The target is a VapC family toxin of a type II toxin-antitoxin system from Alphaproteobacteria.

Target sequence: MIVVDTSVWIDFIRAGGRASIEPFAELSEQLLLHDFVVGELALGNFRDRRSAFRKLAGVFPAPTASTRIVRELIETQRLHSTGIGYVDVHLLASTLLVEGGRLWTRDKRLGVVAGRLGIRAEIE

Starting nanobody, numbered sequentially along its chain: QVQLQESGGGLVQAGGSLRLSCAASGSDNNVLKETWYRQAPGKQREWVATMVLGIGPQYASSVEGRFTLSRDNAKNTVYLQMNSLKPEDTAVYYCNLLEGADNYWGQGTQVTVSS

The two are predicted to dock like this:
Amino acid sequence: MIVVDTSVWIDFIRAGGRASIEPFAELSEQLLLHDFVVGELALGNFRDRRSAFRKLAGVFPAPTASTRIVRELIETQRLHSTGIGYVDVHLLASTLLVEGGRLWTRDKRLGVVAGRLGIRAEIE
Amino acid sequence: QVQLQESGGGLVQAGGSLRLSCAASGSDNNVLKETWYRQAPGKQREWVATMVLGIGPQYASSVEGRFTLSRDNAKNTVYLQMNSLKPEDTAVYYCNLLEGADNYWGQGTQVTVSS
């Protein structure tokens, strides 16, 4: 199962859903949508918001990690110095909670951290 | 360098209980994720339970309410308490630990539940 970061969704939406079609089409049944990613996308300014969110509604939800897990992850993995945000840490924690979970991101800093944790998806 | 030893398997009658242990040696006590899998003869390996940083265990629907994950940080050991065992729980149980971007596996422990 693949947790999809906001950066990937933004690129998909900006390209009208075409530039990333091949990976999304091949992986569509494996994709998980995090509630906090939905929140970040909702703050975005993009065309045809209603169509975009209708497509997102069809994606299976990722689990939301407790703040206890998120805080423990920050401390034990020393994430406070990596330049990633709080939502990014929630994505890492949620990915860890998923059997065989991998995080798909196009953010360099988050990708490095996901790689250090052994949960980075090998997708462009 | 990290080595895992599962133990606590055996033969038990349906409705009975077993406690599996997964002891880690060579670990710096920096385990990120602990997972139990099982594999019955002729079947694919199946996810059973996961715990992240010793917190918030999650279970496969087939075992939820009957199995409990826990961790003893002092002993660097993960436990799977298995209650109300059924014949379909018969399998080799494997422990997997994620540490330092690497997954480590034990050799497995046999659980046999007789009717």

All structures and effects described here come from computation, not from experiment.

Q: What does G56F+A101V, in the nanobody's CDR2 and CDR3, do?

A: It is predicted to impair binding, so the starting design remains the baseline. F56 takes over I55's contacts with target R68 and I69, apparently displacing existing packing. V101, like alanine, only grazes the target, and binder N30 loses its hydrogen bond to target Q77.

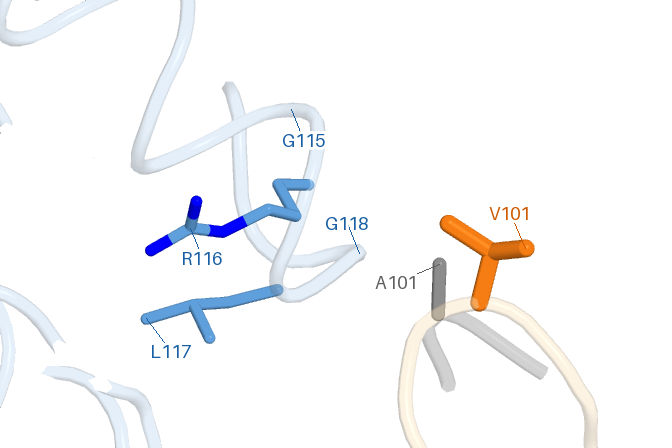
A101V beside target G115, R116, L117 and G118, with the old side chain gray, the new orange and the target blue. Each close-up shows one of several predicted models, with close polar atoms joined by dashes; the text counts only contacts that most of the models share.

Q: How does I55W+A101D fare?

A: Predicted affinity decreases sharply, and no reliable binding pose emerges. In CDR2, I55 rests against the target's helical R68, I69 and E72, where tryptophan may be too bulky, though the new charge at 101 could also be responsible.

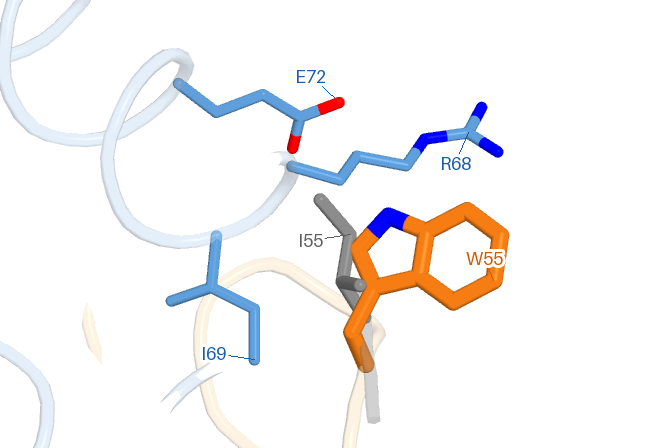
I55W beside target R68, I69 and E72.

Q: What about N30K+L53E, in CDR1 and CDR2?

A: This pair is expected to hurt badly, leaving the nanobody's placement uncertain. In the baseline, N30 hydrogen-bonds to target Q77, while L53 lies against target E72 and L73. Glutamate there would replace a hydrophobic contact with a negative charge beside another.

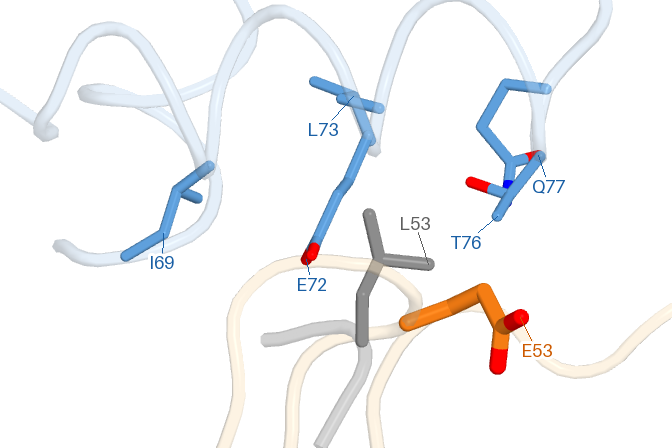
L53E among target I69, E72, L73, T76 and Q77.

Q: And L53E+Q58R, both in CDR2?

A: It is predicted to destabilize the complex severely, with no dependable pose. Arginine replaces a glutamine that touches target L97. The mutation shared with the previous candidate casts suspicion on L53E, without isolating it.

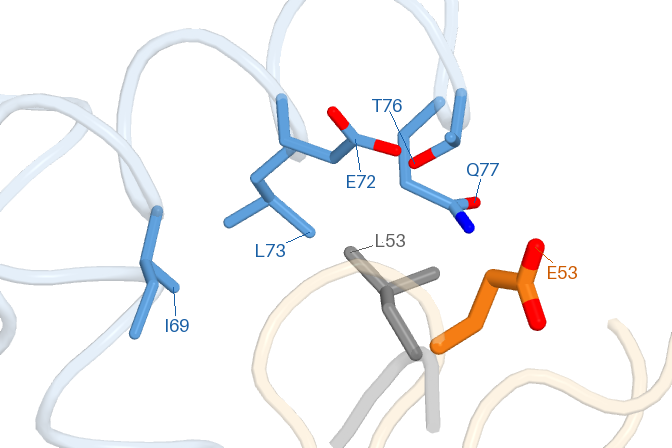
L53E facing target I69, E72, L73, T76 and Q77.

Q: What follows from L53Y+Q58F+L98D?

A: Predicted affinity falls steeply, and the complex cannot be modelled reliably. Rings replace two CDR2 residues that contact the target, while CDR3's L98, which skims target L96, L117 and I119, takes on a charge those hydrophobic neighbours may disfavor.

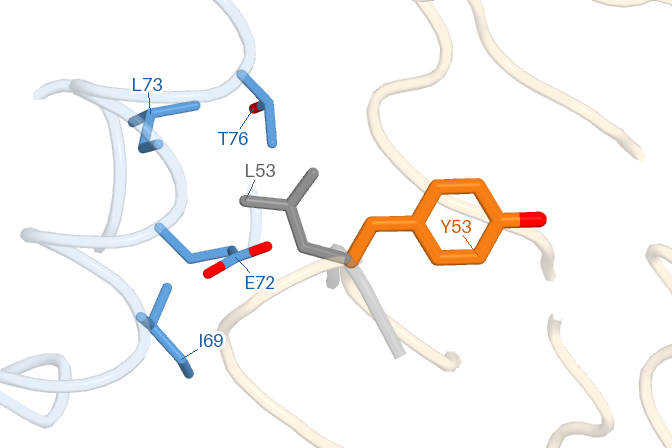
L53Y overlaid on the baseline pose, near target I69, E72, L73 and T76.

Q: How does K33M+G56M compare?

A: It is expected to reduce affinity greatly, and yields no trustworthy pose. CDR1's K33 hydrogen-bonds to the backbone of target L96 and V98. Methionine cannot donate those bonds, a plausible cause given that G56 has no steady contact to lose.

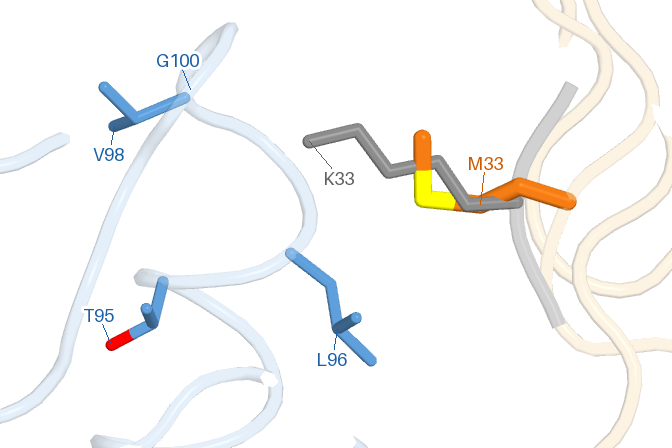
K33M near target T95, L96, V98 and G100.

Q: What happens with L32I+G56P?

A: Binding is predicted to be much impaired, with no clear docking arrangement. CDR1's L32 nestles among target Q77, L96 and L117. Isoleucine's different branching may fit poorly, or proline may constrain CDR2.

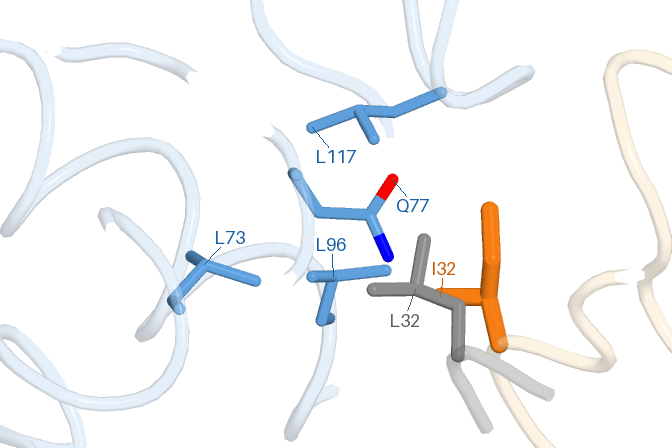
L32I among target L73, Q77, L96 and L117.

Q: Does I55F+L98I change anything?

A: Predicted affinity decreases markedly, and the pose becomes uncertain. An aromatic ring again replaces the isoleucine lying along target R68, I69 and E72, which suggests a shape mismatch, though L98I may contribute.

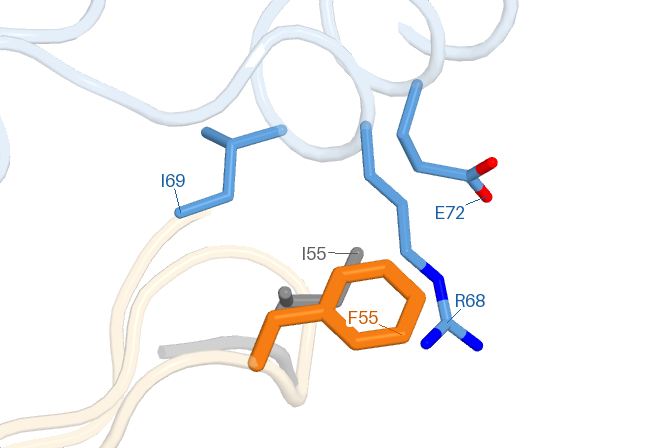
I55F beside target R68, I69 and E72.

Q: What about I55L+P57L, both in CDR2?

A: This candidate is predicted to improve binding and becomes the baseline. L55 keeps isoleucine's target partners, R68, I69 and E72, and position 57 makes no steady contact before or after. The contacts leave the gain unexplained.

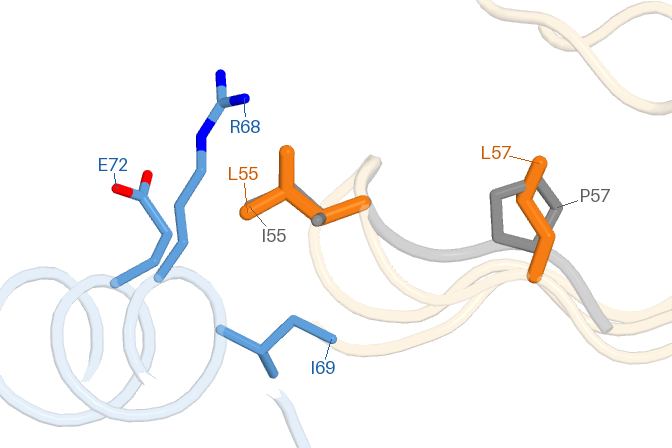
I55L+P57L with target R68, I69 and E72.

Q: What does the nanobody's G56K+E99Y do?

A: It is expected to enhance affinity, and both mutations carry forward. Glycine only brushes target I69 and L97, whereas K56 settles against them, probably through its hydrocarbon stem. Binder Q58 gains a hydrogen bond to target L97's backbone, while L53 loses target E72. CDR3 position 99 stays out of steady contact, though removing its charge could matter.

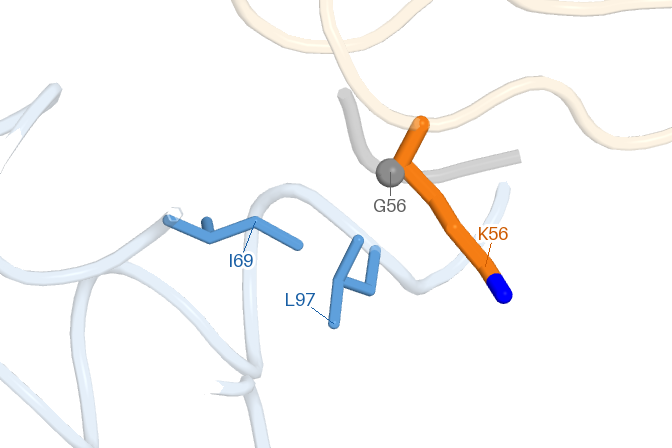
G56K beside target I69 and L97.

Q: How does V52P+L55I+A101G fare?

A: Predicted affinity drops far below the baseline's. Every site gives up packing: CDR2's position 52 keeps target L97 but loses L96, I55 loses target R68, and G101 merely skirts target R116, which alanine now rests against.

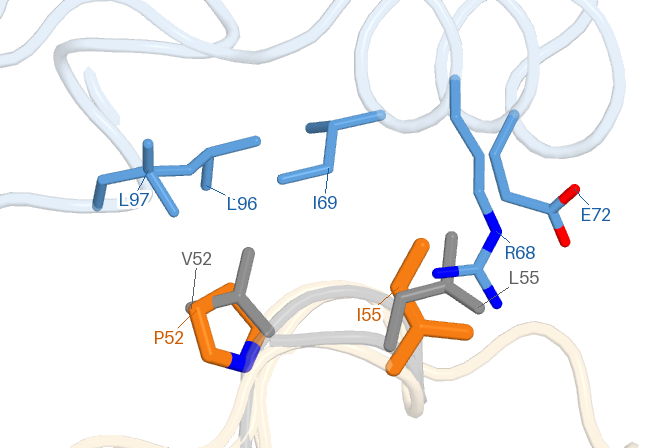
V52P+L55I with target R68, I69, E72, L96 and L97.

Q: And L32G+L55R?

A: The pair is predicted to destabilize the complex greatly, and no convincing pose remains. Glycine removes the side chain bridging target Q77, L96 and L117, while arginine may be repelled by target R68.

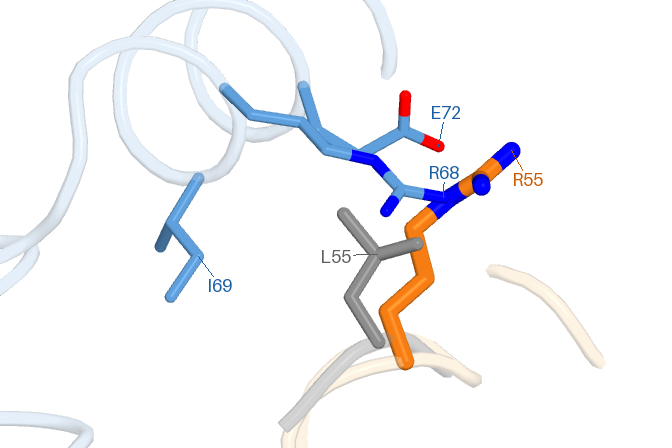
L55R overlaid on the baseline pose, beside target R68, I69 and E72.

Q: What comes of N30H+L98Y?

A: It is expected to reduce affinity. H30 retains contact with target T76 and adds a hydrogen bond from its backbone to target Q77. Y98 bonds to the backbone of target L117 and G118, which leucine hardly reaches. These added bonds do not explain the decline.

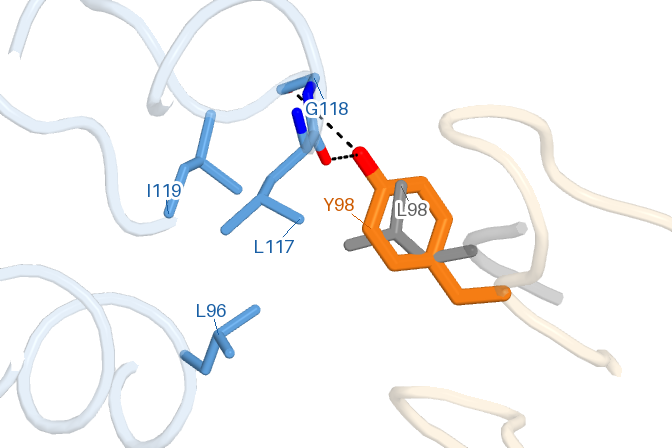
L98Y near target L96, L117, G118 and I119.

Q: How does Q58L+A101P+D102N compare?

A: Predicted affinity increases, making this the new baseline. Position 58 trades a hydrogen bond to target L97's backbone for hydrophobic packing against that residue. P101 keeps alanine's contact with target R116 and may stiffen CDR3, while position 102 has no steady contact either way. No single mutation can be credited.

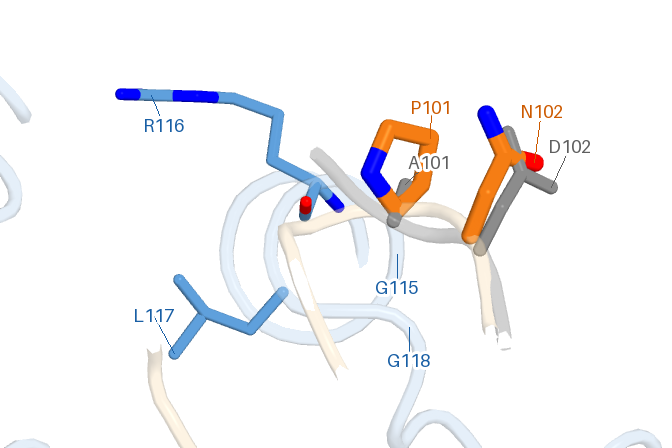
A101P+D102N near target G115, R116, L117 and G118.

Q: What happens with L32F+L53F+L55S?

A: It is expected to hurt severely, with no reliable pose. Three interface leucines go at once. The rings may crowd the surface around target L73 and L96, and serine offers little to cover target I69.

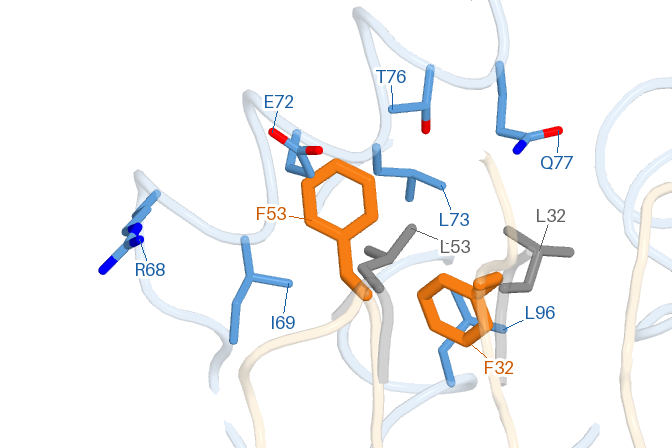
L32F+L53F overlaid on the baseline pose, with target R68, I69, E72, L73, T76, Q77 and L96.

Q: What about N30I+L53F+L98F?

A: This trio is predicted to impair binding greatly. F53 extends beyond target L73 to E72 and T76, and F98 reaches target I119. However, the hydrogen bonds to target Q77 and V98 vanish, L32 loses target L117, and L55 loses target E72. The added bulk may lever other residues away.

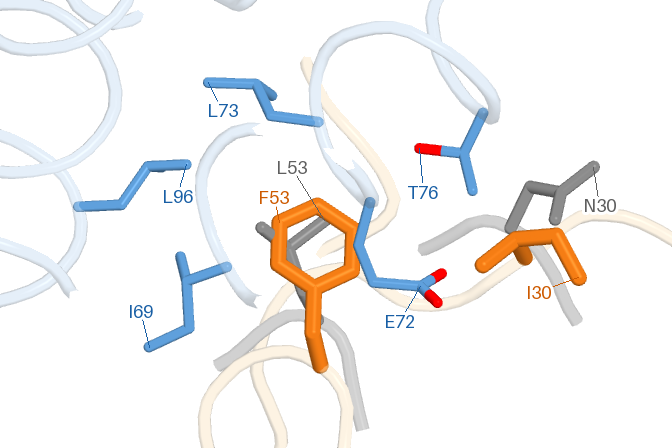
N30I+L53F with target I69, E72, L73, T76 and L96.

Q: What does V52M+L55Y do?

A: Predicted affinity decreases. M52 keeps valine's target partners, L96 and L97, while Y55 exchanges packing against target I69 for a hydrogen bond to its backbone. Binder N30 rearranges its hydrogen bonds, and K33 loses its bond to target V98, perhaps a costly trade.

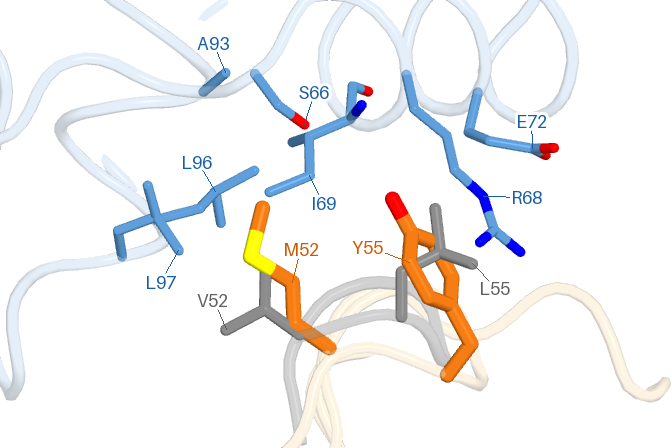
V52M+L55Y with target S66, R68, I69, E72, A93, L96 and L97.

Q: How does L55K+K56Y+L58W fare?

A: It is expected to reduce affinity sharply. K55 forms a salt bridge with target E72 but loses I69 and sits near positive R68. Y56 hydrogen-bonds to target R68 and E72. W58 still touches target L97, but positions 52 and 56 let go of it. The new polar contacts seem not to repay the lost hydrophobic ones.

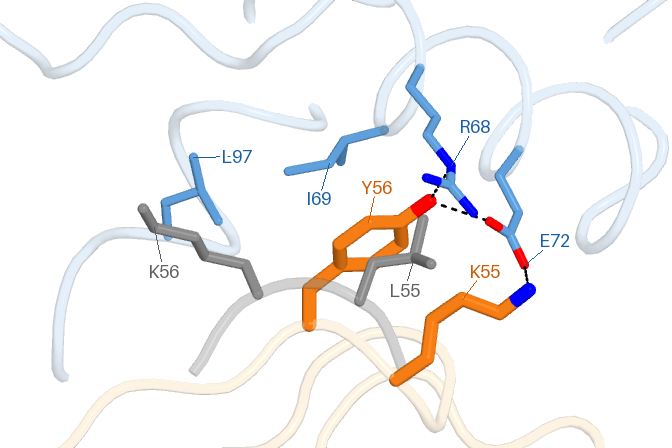
L55K+K56Y with target R68, I69, E72 and L97.

Q: Which design comes out best?

A: The one carrying I55L+G56K+P57L+Q58L+E99Y+A101P+D102N, which is predicted to bind far better than the start, with a confidently modelled interface.

Its sequence: QVQLQESGGGLVQAGGSLRLSCAASGSDNNVLKETWYRQAPGKQREWVATMVLGLKLLYASSVEGRFTLSRDNAKNTVYLQMNSLKPEDTAVYYCNLLYGPNNYWGQGTQVTVSS

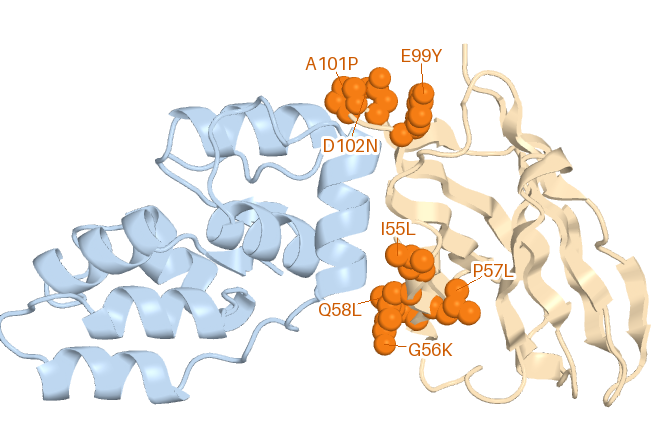
The final complex, with the target pale blue, the nanobody pale orange and the mutated side chains as orange spheres.

Q: What does this target want from a binder?

A: The predictions favor aliphatic side chains over the target's helical I69, L73, L96, L97 and L117, supplied by binder L32, V52, L53, L55 and L58 and probably the stem of K56. They also favor keeping binder K33 bonded to the backbone of target L96 and V98. Around this core, binder N30 meets target T76 and Q77, framework aromatics Y37 and W47 hold target E99, and compact P101 rests on target R116.

Because mutations come in combinations, individual preferences are inferences. Still, the predictions disfavor every candidate that replaces binder L32 or K33, or puts an aromatic or charged residue at 53 or 55. Extra hydrogen bonds appear to be no substitute for a close hydrophobic fit.